# Editing a minibinder against a plant D-aminoacyl-tRNA deacylase

A tryptophan on a loop is the most distinctive residue at this site on D-aminoacyl-tRNA deacylase from rosids. The rest of the site consists largely of strands and helices, and the starting binder was a 68-residue miniprotein. All structures and outcomes here came from computation, with nothing measured experimentally.

Target: MRAVVQRVASASVEVDGRIVSEIGPGLLVLVGIHDSDTESDADYICRKVLNMRLFTNESTGKGWDQNVMQRNYGVLLVSQFTLYGILKGNKPDFHVAMPPQTAKPFYESIVDYWNPPIV

Starting binder: MARITIRSVFLDPDGQRVDLRMEDGRVTVTVGDRVYVFDRPEDALLWLPEEFGIRLAYVWDDPDPFEQ

In silico complex, binder last:
Amino acid sequence: MRAVVQRVASASVEVDGRIVSEIGPGLLVLVGIHDSDTESDADYICRKVLNMRLFTNESTGKGWDQNVMQRNYGVLLVSQFTLYGILKGNKPDFHVAMPPQTAKPFYESIVDYWNPPIV
Amino acid sequence: MARITIRSVFLDPDGQRVDLRMEDGRVTVTVGDRVYVFDRPEDALLWLPEEFGIRLAYVWDDPDPFEQ
């Protein structure tokens, strides 16, 4: 499993012109699912992303000090199969990406890891 | 067929707004008056750090020593 993590001022997902998910400040996470991925792989990536120190501590001014949960920011998770093409060096190969028919229910089963409770 | 659009707004280190829109496998990046279009998401993702100094974090949990 691979993720590209981007700090954003805002992000949204629209389906047929209707916003179905959106965040203000936080993280846009593009996740690529490998054909061999399991729930353990999802848990590992999720924990790494949620604990990454990407944000400035506003009380000390120290950069790269706080994670997304400490800032109480949002996380928007998007499945992106091309991550296994662009991250495999100079030979794009998508045959190791989880097939869409399998990836959709797997993605839906793990989305709750990425939606921590709002405190 | 459902049309899916992903939209995000980034701030570069100088606070310049970078708007990214991903729709139908096409990515449009807007910075002020300038518009950049990519037919593949991977091309935009490789271009953003080089052009605007926007840092992306990459997290991998699979071995990738050599594909050859």

Below, target residues are labelled as such, and all others belong to the binder. In the starting model, R55 lay against that tryptophan, target W64. Binder strand 1 and the preceding loop formed backbone hydrogen bonds along target A9 to D16, while strand 5 paired with target A3 and V5. Each round began from the running best and was compared with it.

## Round 1: S8F+W60R

Once S8F+W60R was made, the binder was predicted to grip about as tightly as before, so the starting design stayed. On strand 1, F8 reached beyond target A11 to V8 and L28. Loop residue 60 lost its packing on target R2 and L87 and put a positive charge near that arginine. Gain and loss may have cancelled.

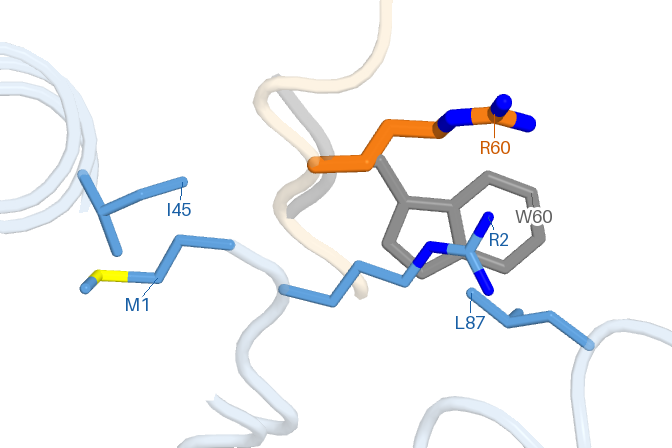
W60R near target R2 and L87, with the old side chain gray, the new one orange and target residues blue. The close-ups each come from a single predicted structure, whose polar contacts are dashed; the text counts only contacts that most of the models share.

## Round 2: W60L+D64I

Introducing W60L+D64I kept the predicted affinity level, and neither edit was retained. The pose shifted, with L60 touching target M52 and taking up a backbone bond to target A3. Loop residue 64 lost its salt bridge to target R2, and A57 its bond to target V5.

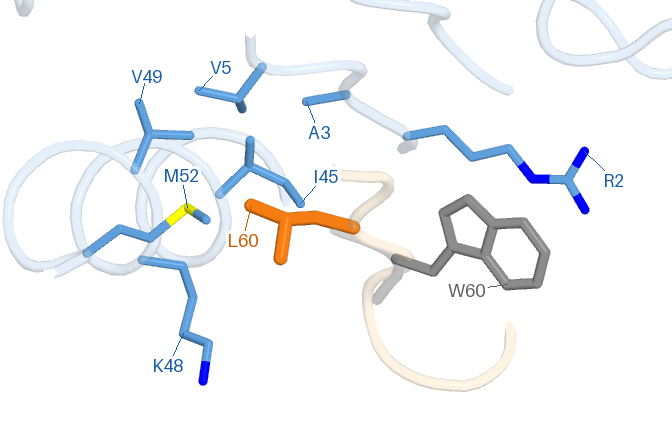
W60L with target R2, A3 and M52.

## Round 3: R7E+R55K+A57Q+W60Y

Effect on affinity, R7E+R55K+A57Q+W60Y: none expected, so the running best stood. E7 kept its backbone bond to target S12 but brought like charge near target E14. K55 still met target W64, and Q57 added target L54, while Y60 held target R2 but lost L87.

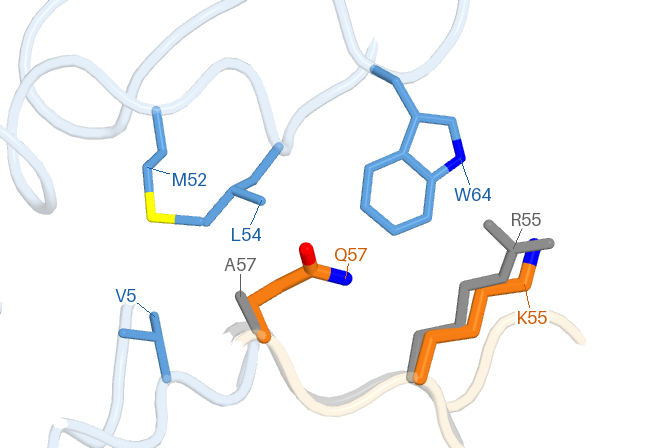
A57Q and R55K with target M52, L54 and W64.

## Round 4: V9L+L56W

What V9L+L56W did, basically, was leave predicted binding as it was, and the pair was dropped. L9 retained the backbone bonds to target A9 and S10, and W56, like leucine, rested on target V4 and Q6. The extra bulk found no new partners.

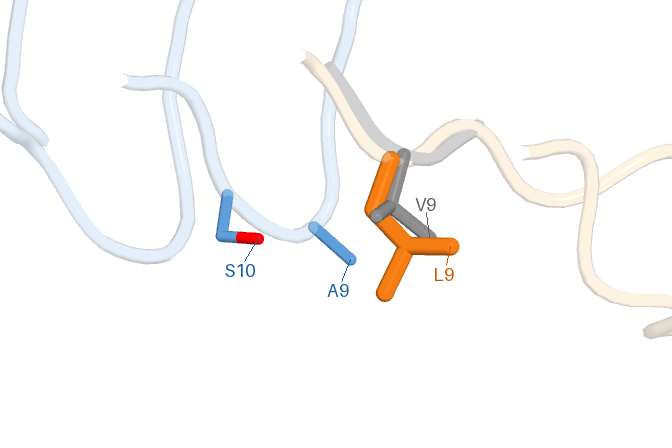
V9L beside target A9 and S10.

## Round 5: F10K+V59L

With F10K+V59L, the modelled grip was looser, and the pair was rejected. F10 had covered target Q6 and V8, and V59 had sat against target I45 and K48. The variant could not be placed reliably, so its contacts were unknown. Replacing a packed ring with a charge was one plausible cause.

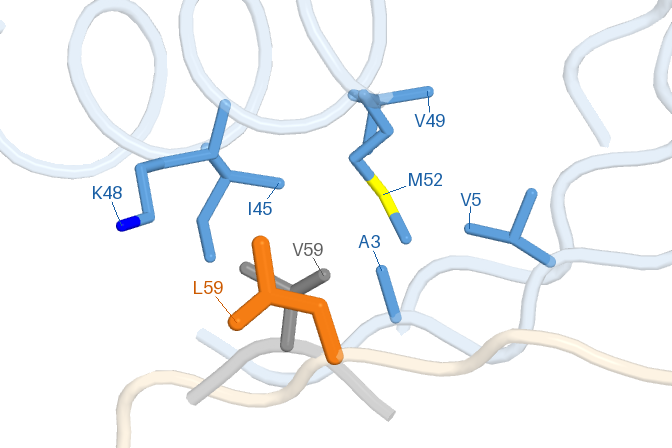
V59L near target I45 and K48.

## Round 6: Y58L+E67R

Introducing Y58L+E67R left the computed affinity about the same, and the running best stayed. On strand 5, L58 still touched target V4 but no longer reached L87. Tail residue 67 had no lasting contact with either charge.

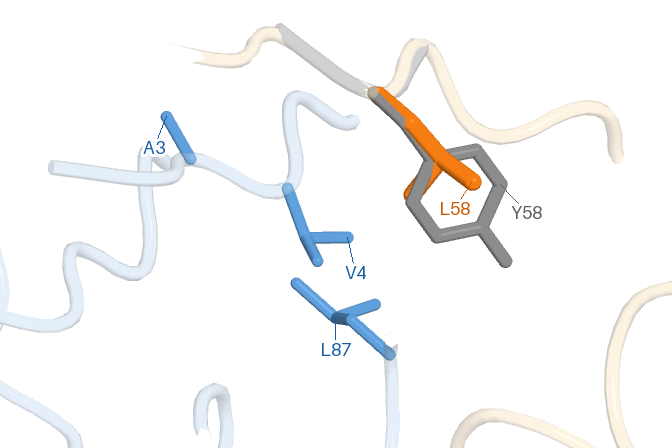
Y58L with target V4 and L87.

## Round 7: E42R+A57V

Predicted effect on affinity, E42R+A57V: beneficial, making this the running best. V57 kept alanine's backbone bond to target V5 and its contact with target M52. On helix 1, R42 let go of target I86. The contacts did not explain the gain, although valine's preference for strands may have helped.

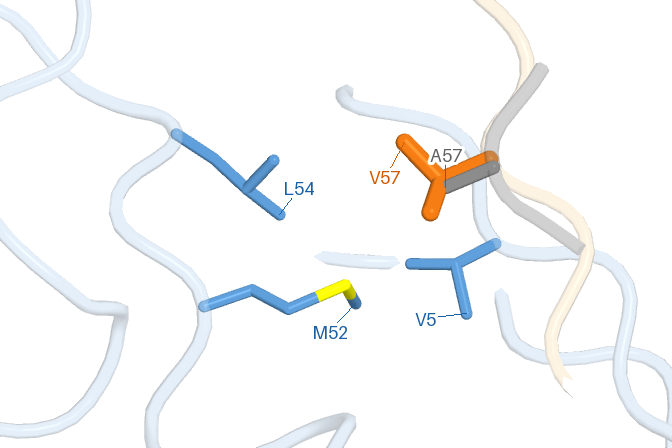
A57V with target V5, M52 and L54.

## Round 8: I6T+S8A+V59M

I6T+S8A+V59M left predicted binding essentially unchanged and was set aside. The smaller, more polar T6 only grazed target L28 and V78, and A8 loosened contact with target A11. M59 lost valine's backbone bond to target A3 and its packing on target I45, K48 and M52. New packing by F10, L11 and P41 may have compensated.

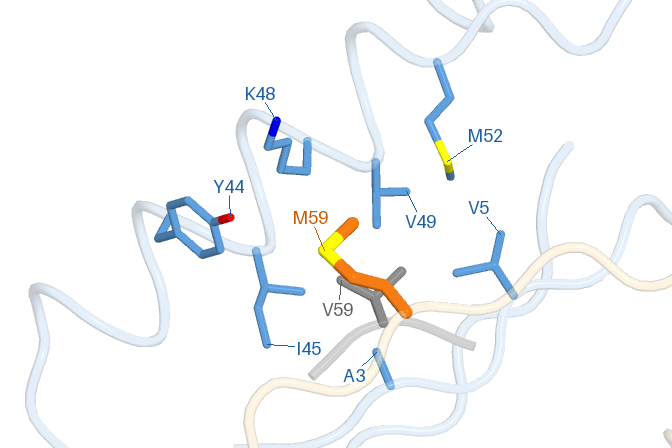
V59M near target A3, I45 and K48.

## Round 9: S8K+L56R+P65N

Once S8K+L56R+P65N was made, the predicted grip loosened, and the edits were discarded. K8 hydrogen-bonded to target Q6, and R56 kept leucine's partners, but N65 lost proline's contact with target R2 as the pose moved. Placing K8's charge against the nonpolar target L28 may have been costly.

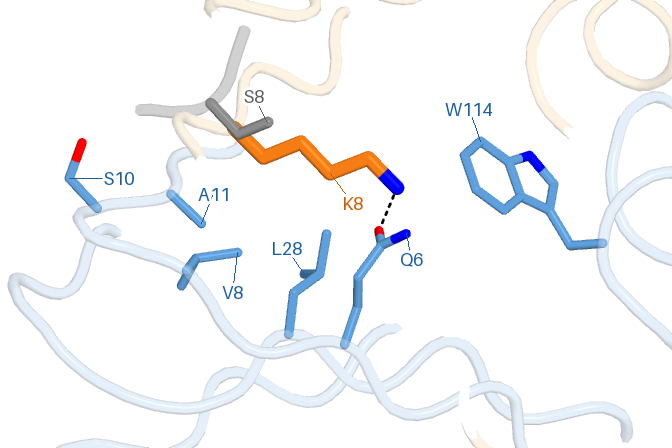
S8K with target Q6, A11 and L28.

## Round 10: R7H+L45M+V57F

Introducing R7H+L45M+V57F preserved the predicted affinity without displacing the running best. H7 kept the backbone bond to target S12, and helix residue 45 moved from target V4 to I86. F57 spread onto target V5, L54 and W64, but V59 lost target I45, possibly offsetting the wider coverage.

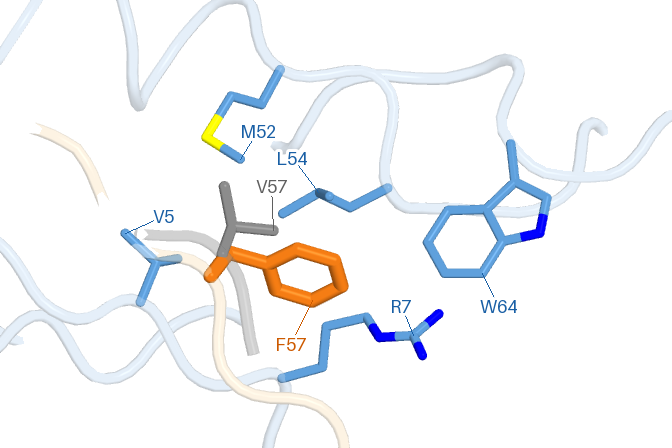
V57F with target M52, L54 and W64.

## Round 11: V9T+P63V

Effect on affinity, V9T+P63V: none expected, and neither edit was kept. T9 made the same backbone bonds to target A9 and S10, suggesting that this position worked mainly through its main chain. Loop residue 63 only brushed target R2 either way.

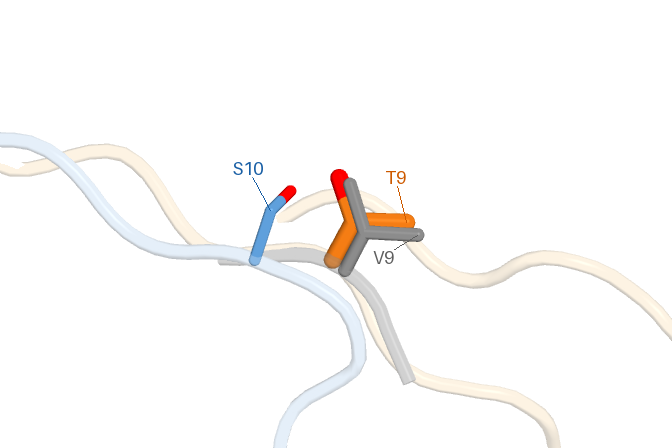
V9T beside target S10.

## Round 12: I6M+R7L+V59F+D61F

What I6M+R7L+V59F+D61F did was sharply reduce predicted binding, so it was rejected. No trustworthy pose emerged. The original residues had held both ends of the interface, with I6 and R7 at target L28, V78 and S12, and V59 and D61 at target I45, K48 and M1. Two new rings might have crowded the latter end, but no edit could be singled out.

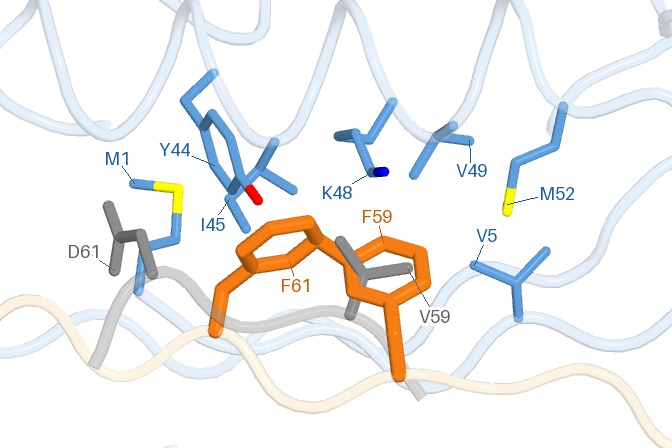
D61F and V59F, laid onto the earlier design's pose, near target M1, Y44 and I45.

## Round 13: D39E+R55P+L56H+P65L

With D39E+R55P+L56H+P65L, the binder was predicted to grip more tightly and became the running best. P55 stayed against target W64, H56 kept target Q6 but lost V4, and neither E39 nor L65 made lasting contact. The pose shifted, bringing P41 onto target I86 and breaking the salt bridge from D62 to target R2. Proline may have stiffened the loop, but the contacts offered no clear explanation.

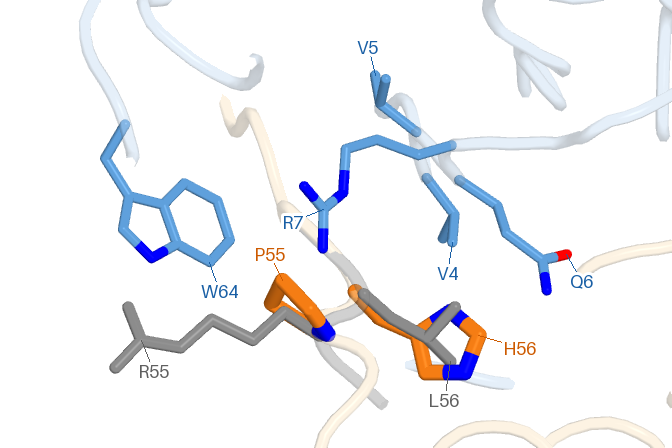
L56H and R55P with target V4, Q6 and W64.

## Round 14: M1S+A2P+V59M

Introducing M1S+A2P+V59M raised the predicted affinity, and all three edits were carried forward. S1 lost a faint contact with target D16, P2 still skimmed target V15 and D16, and residue 59 only grazed target A3 before and after. L11 gained target A9 while P41 lost target I86. These small changes left the cause unclear, especially as V59M had also appeared in a neutral set.

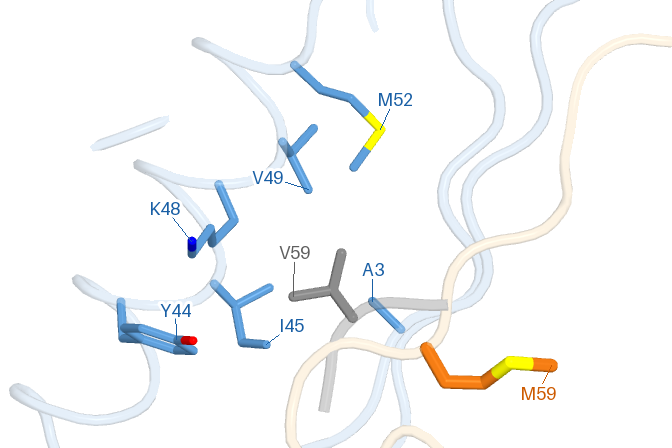
V59M with target A3, I45 and K48.

## Round 15: T5Y+F10N+Y58L+W60D

Predicted effect on affinity, T5Y+F10N+Y58L+W60D: strongly detrimental, so the running best stood. The variant had no dependable pose. T5 had paired with target E14, F10 had covered target Q6, R7 and V8, and W60 had touched target I45. Y58L had been tolerated earlier, whereas F10 had also been replaced in round 5, making its loss a suspect.

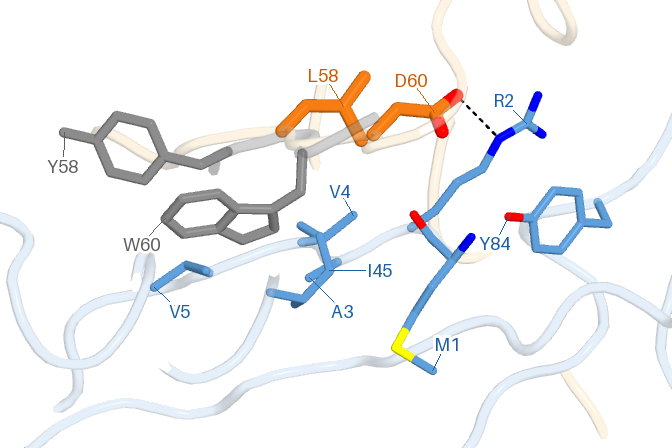
W60D and Y58L near target A3, V4 and I45.

## Round 16: L20Q+R42M

What L20Q+R42M did, basically, was boost predicted binding, giving a new running best. On strand 2, leucine had only brushed target Q6, whereas Q20 hydrogen-bonded to it. M42 packed on target L83 where arginine had found no partner, and the shifted pose brought L45 onto target L30. Amide against amide and nonpolar against nonpolar were both plausible contributors.

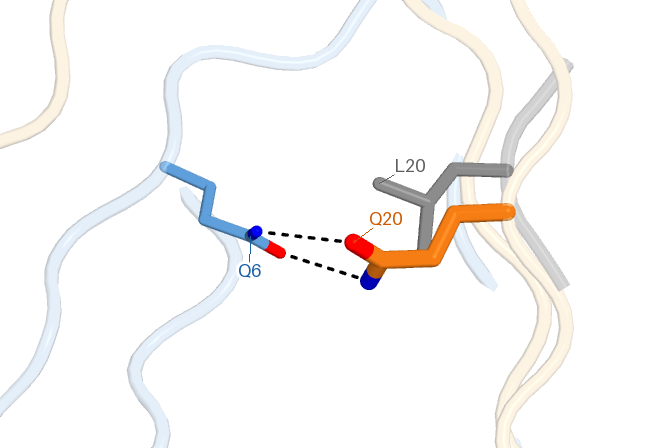
L20Q with target Q6.

## Round 17: I6K+L65M

Once I6K+L65M was made, the modelled grip weakened, and the pair was dropped. K6 kept target V78 and hydrogen-bonded to target Q80 and the backbone of target S79, but lost target L28. Residue 65 stayed out of contact, so the likelier cost was putting a charge in a nonpolar patch.

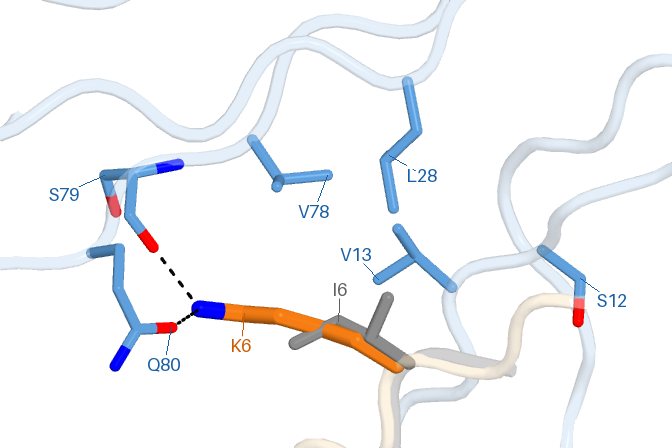
I6K with target L28, V78, S79 and Q80.

## Round 18: R3K+R7Y+F10Y+L11Y

Introducing R3K+R7Y+F10Y+L11Y lowered the predicted affinity, leaving the running best in place. K3 and Y11 kept their partners, target D16 and A9, and Y10 added a hydrogen bond to target Q6 and packing on target R7. Y7 replaced a salt bridge to target E14 with a hydrogen bond. That trade may have mattered, though earlier designs lacking the bridge had tolerated changes here.

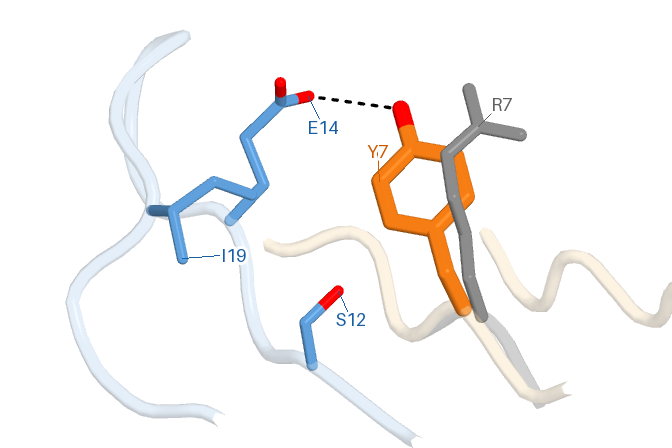
R7Y with target S12 and E14.

## Round 19: P41L+W60L+F66L

Effect on affinity, P41L+W60L+F66L: none expected, so the edits were not kept. Helix residue 41 moved from target T82 to L30 and Q80, while M42 and L45 lost target L83 and L30, apparently an even exchange. L60 only grazed target R2, and residue 66 remained out of contact.

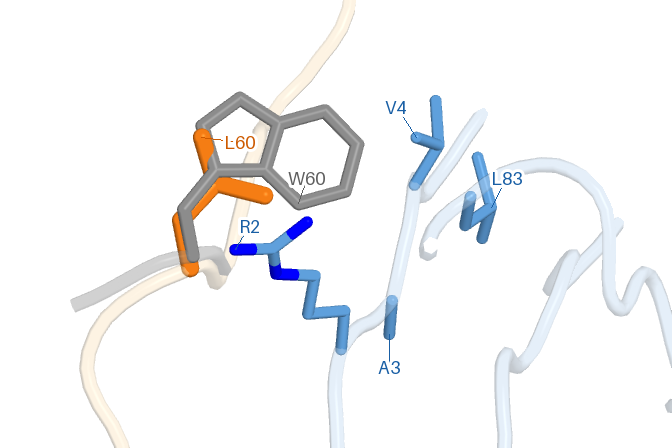
W60L near target R2, A3 and V4.

## The final design

The best design came from round 16 and carried M1S+A2P+L20Q+D39E+E42M+R55P+L56H+A57V+V59M+P65L. It was predicted to bind far better than the start, with a confidently modelled interface.

Final binder: SPRITIRSVFLDPDGQRVDQRMEDGRVTVTVGDRVYVFERPMDALLWLPEEFGIPHVYMWDDPDLFEQ

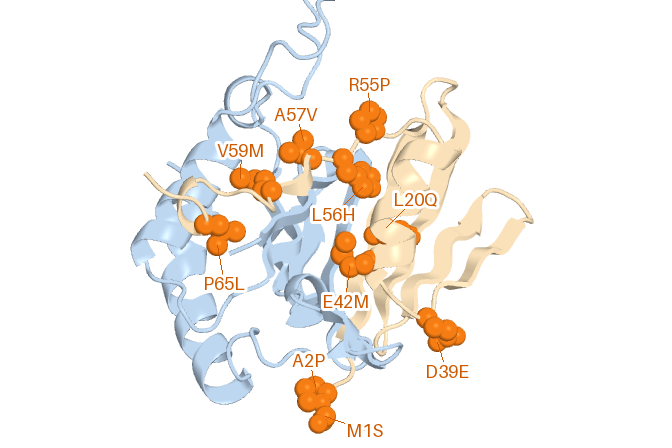
The final complex, with the target pale blue, the binder pale orange and side chains that differ from the start as orange spheres.

## What this target wants

The predictions favored backbone pairing along two stretches: R3, T5, R7 and V9 with target D16, E14, S12, S10 and A9, and V57 and M59 with target V5 and A3.

Around that framework, they favored nonpolar side chains: I6 on target L28 and V78, F10 on target Q6 and V8, M42 and L45 on target L83 and L30, P55 on target W64, V57 on target M52, and M59 on target I45 and K48. Polar groups fitted where they had partners, with Q20 and H56 bonding to target Q6 and R7 pairing with target E14. Positions 9 and 60 accepted several side chains.

The models argued against lysine near target L28, replacing F10, and adding rings at 59 and 61 together. Because edits always came in groups, these preferences remained inferences. Extra bulk or a new hydrogen bond did not reliably improve predicted binding.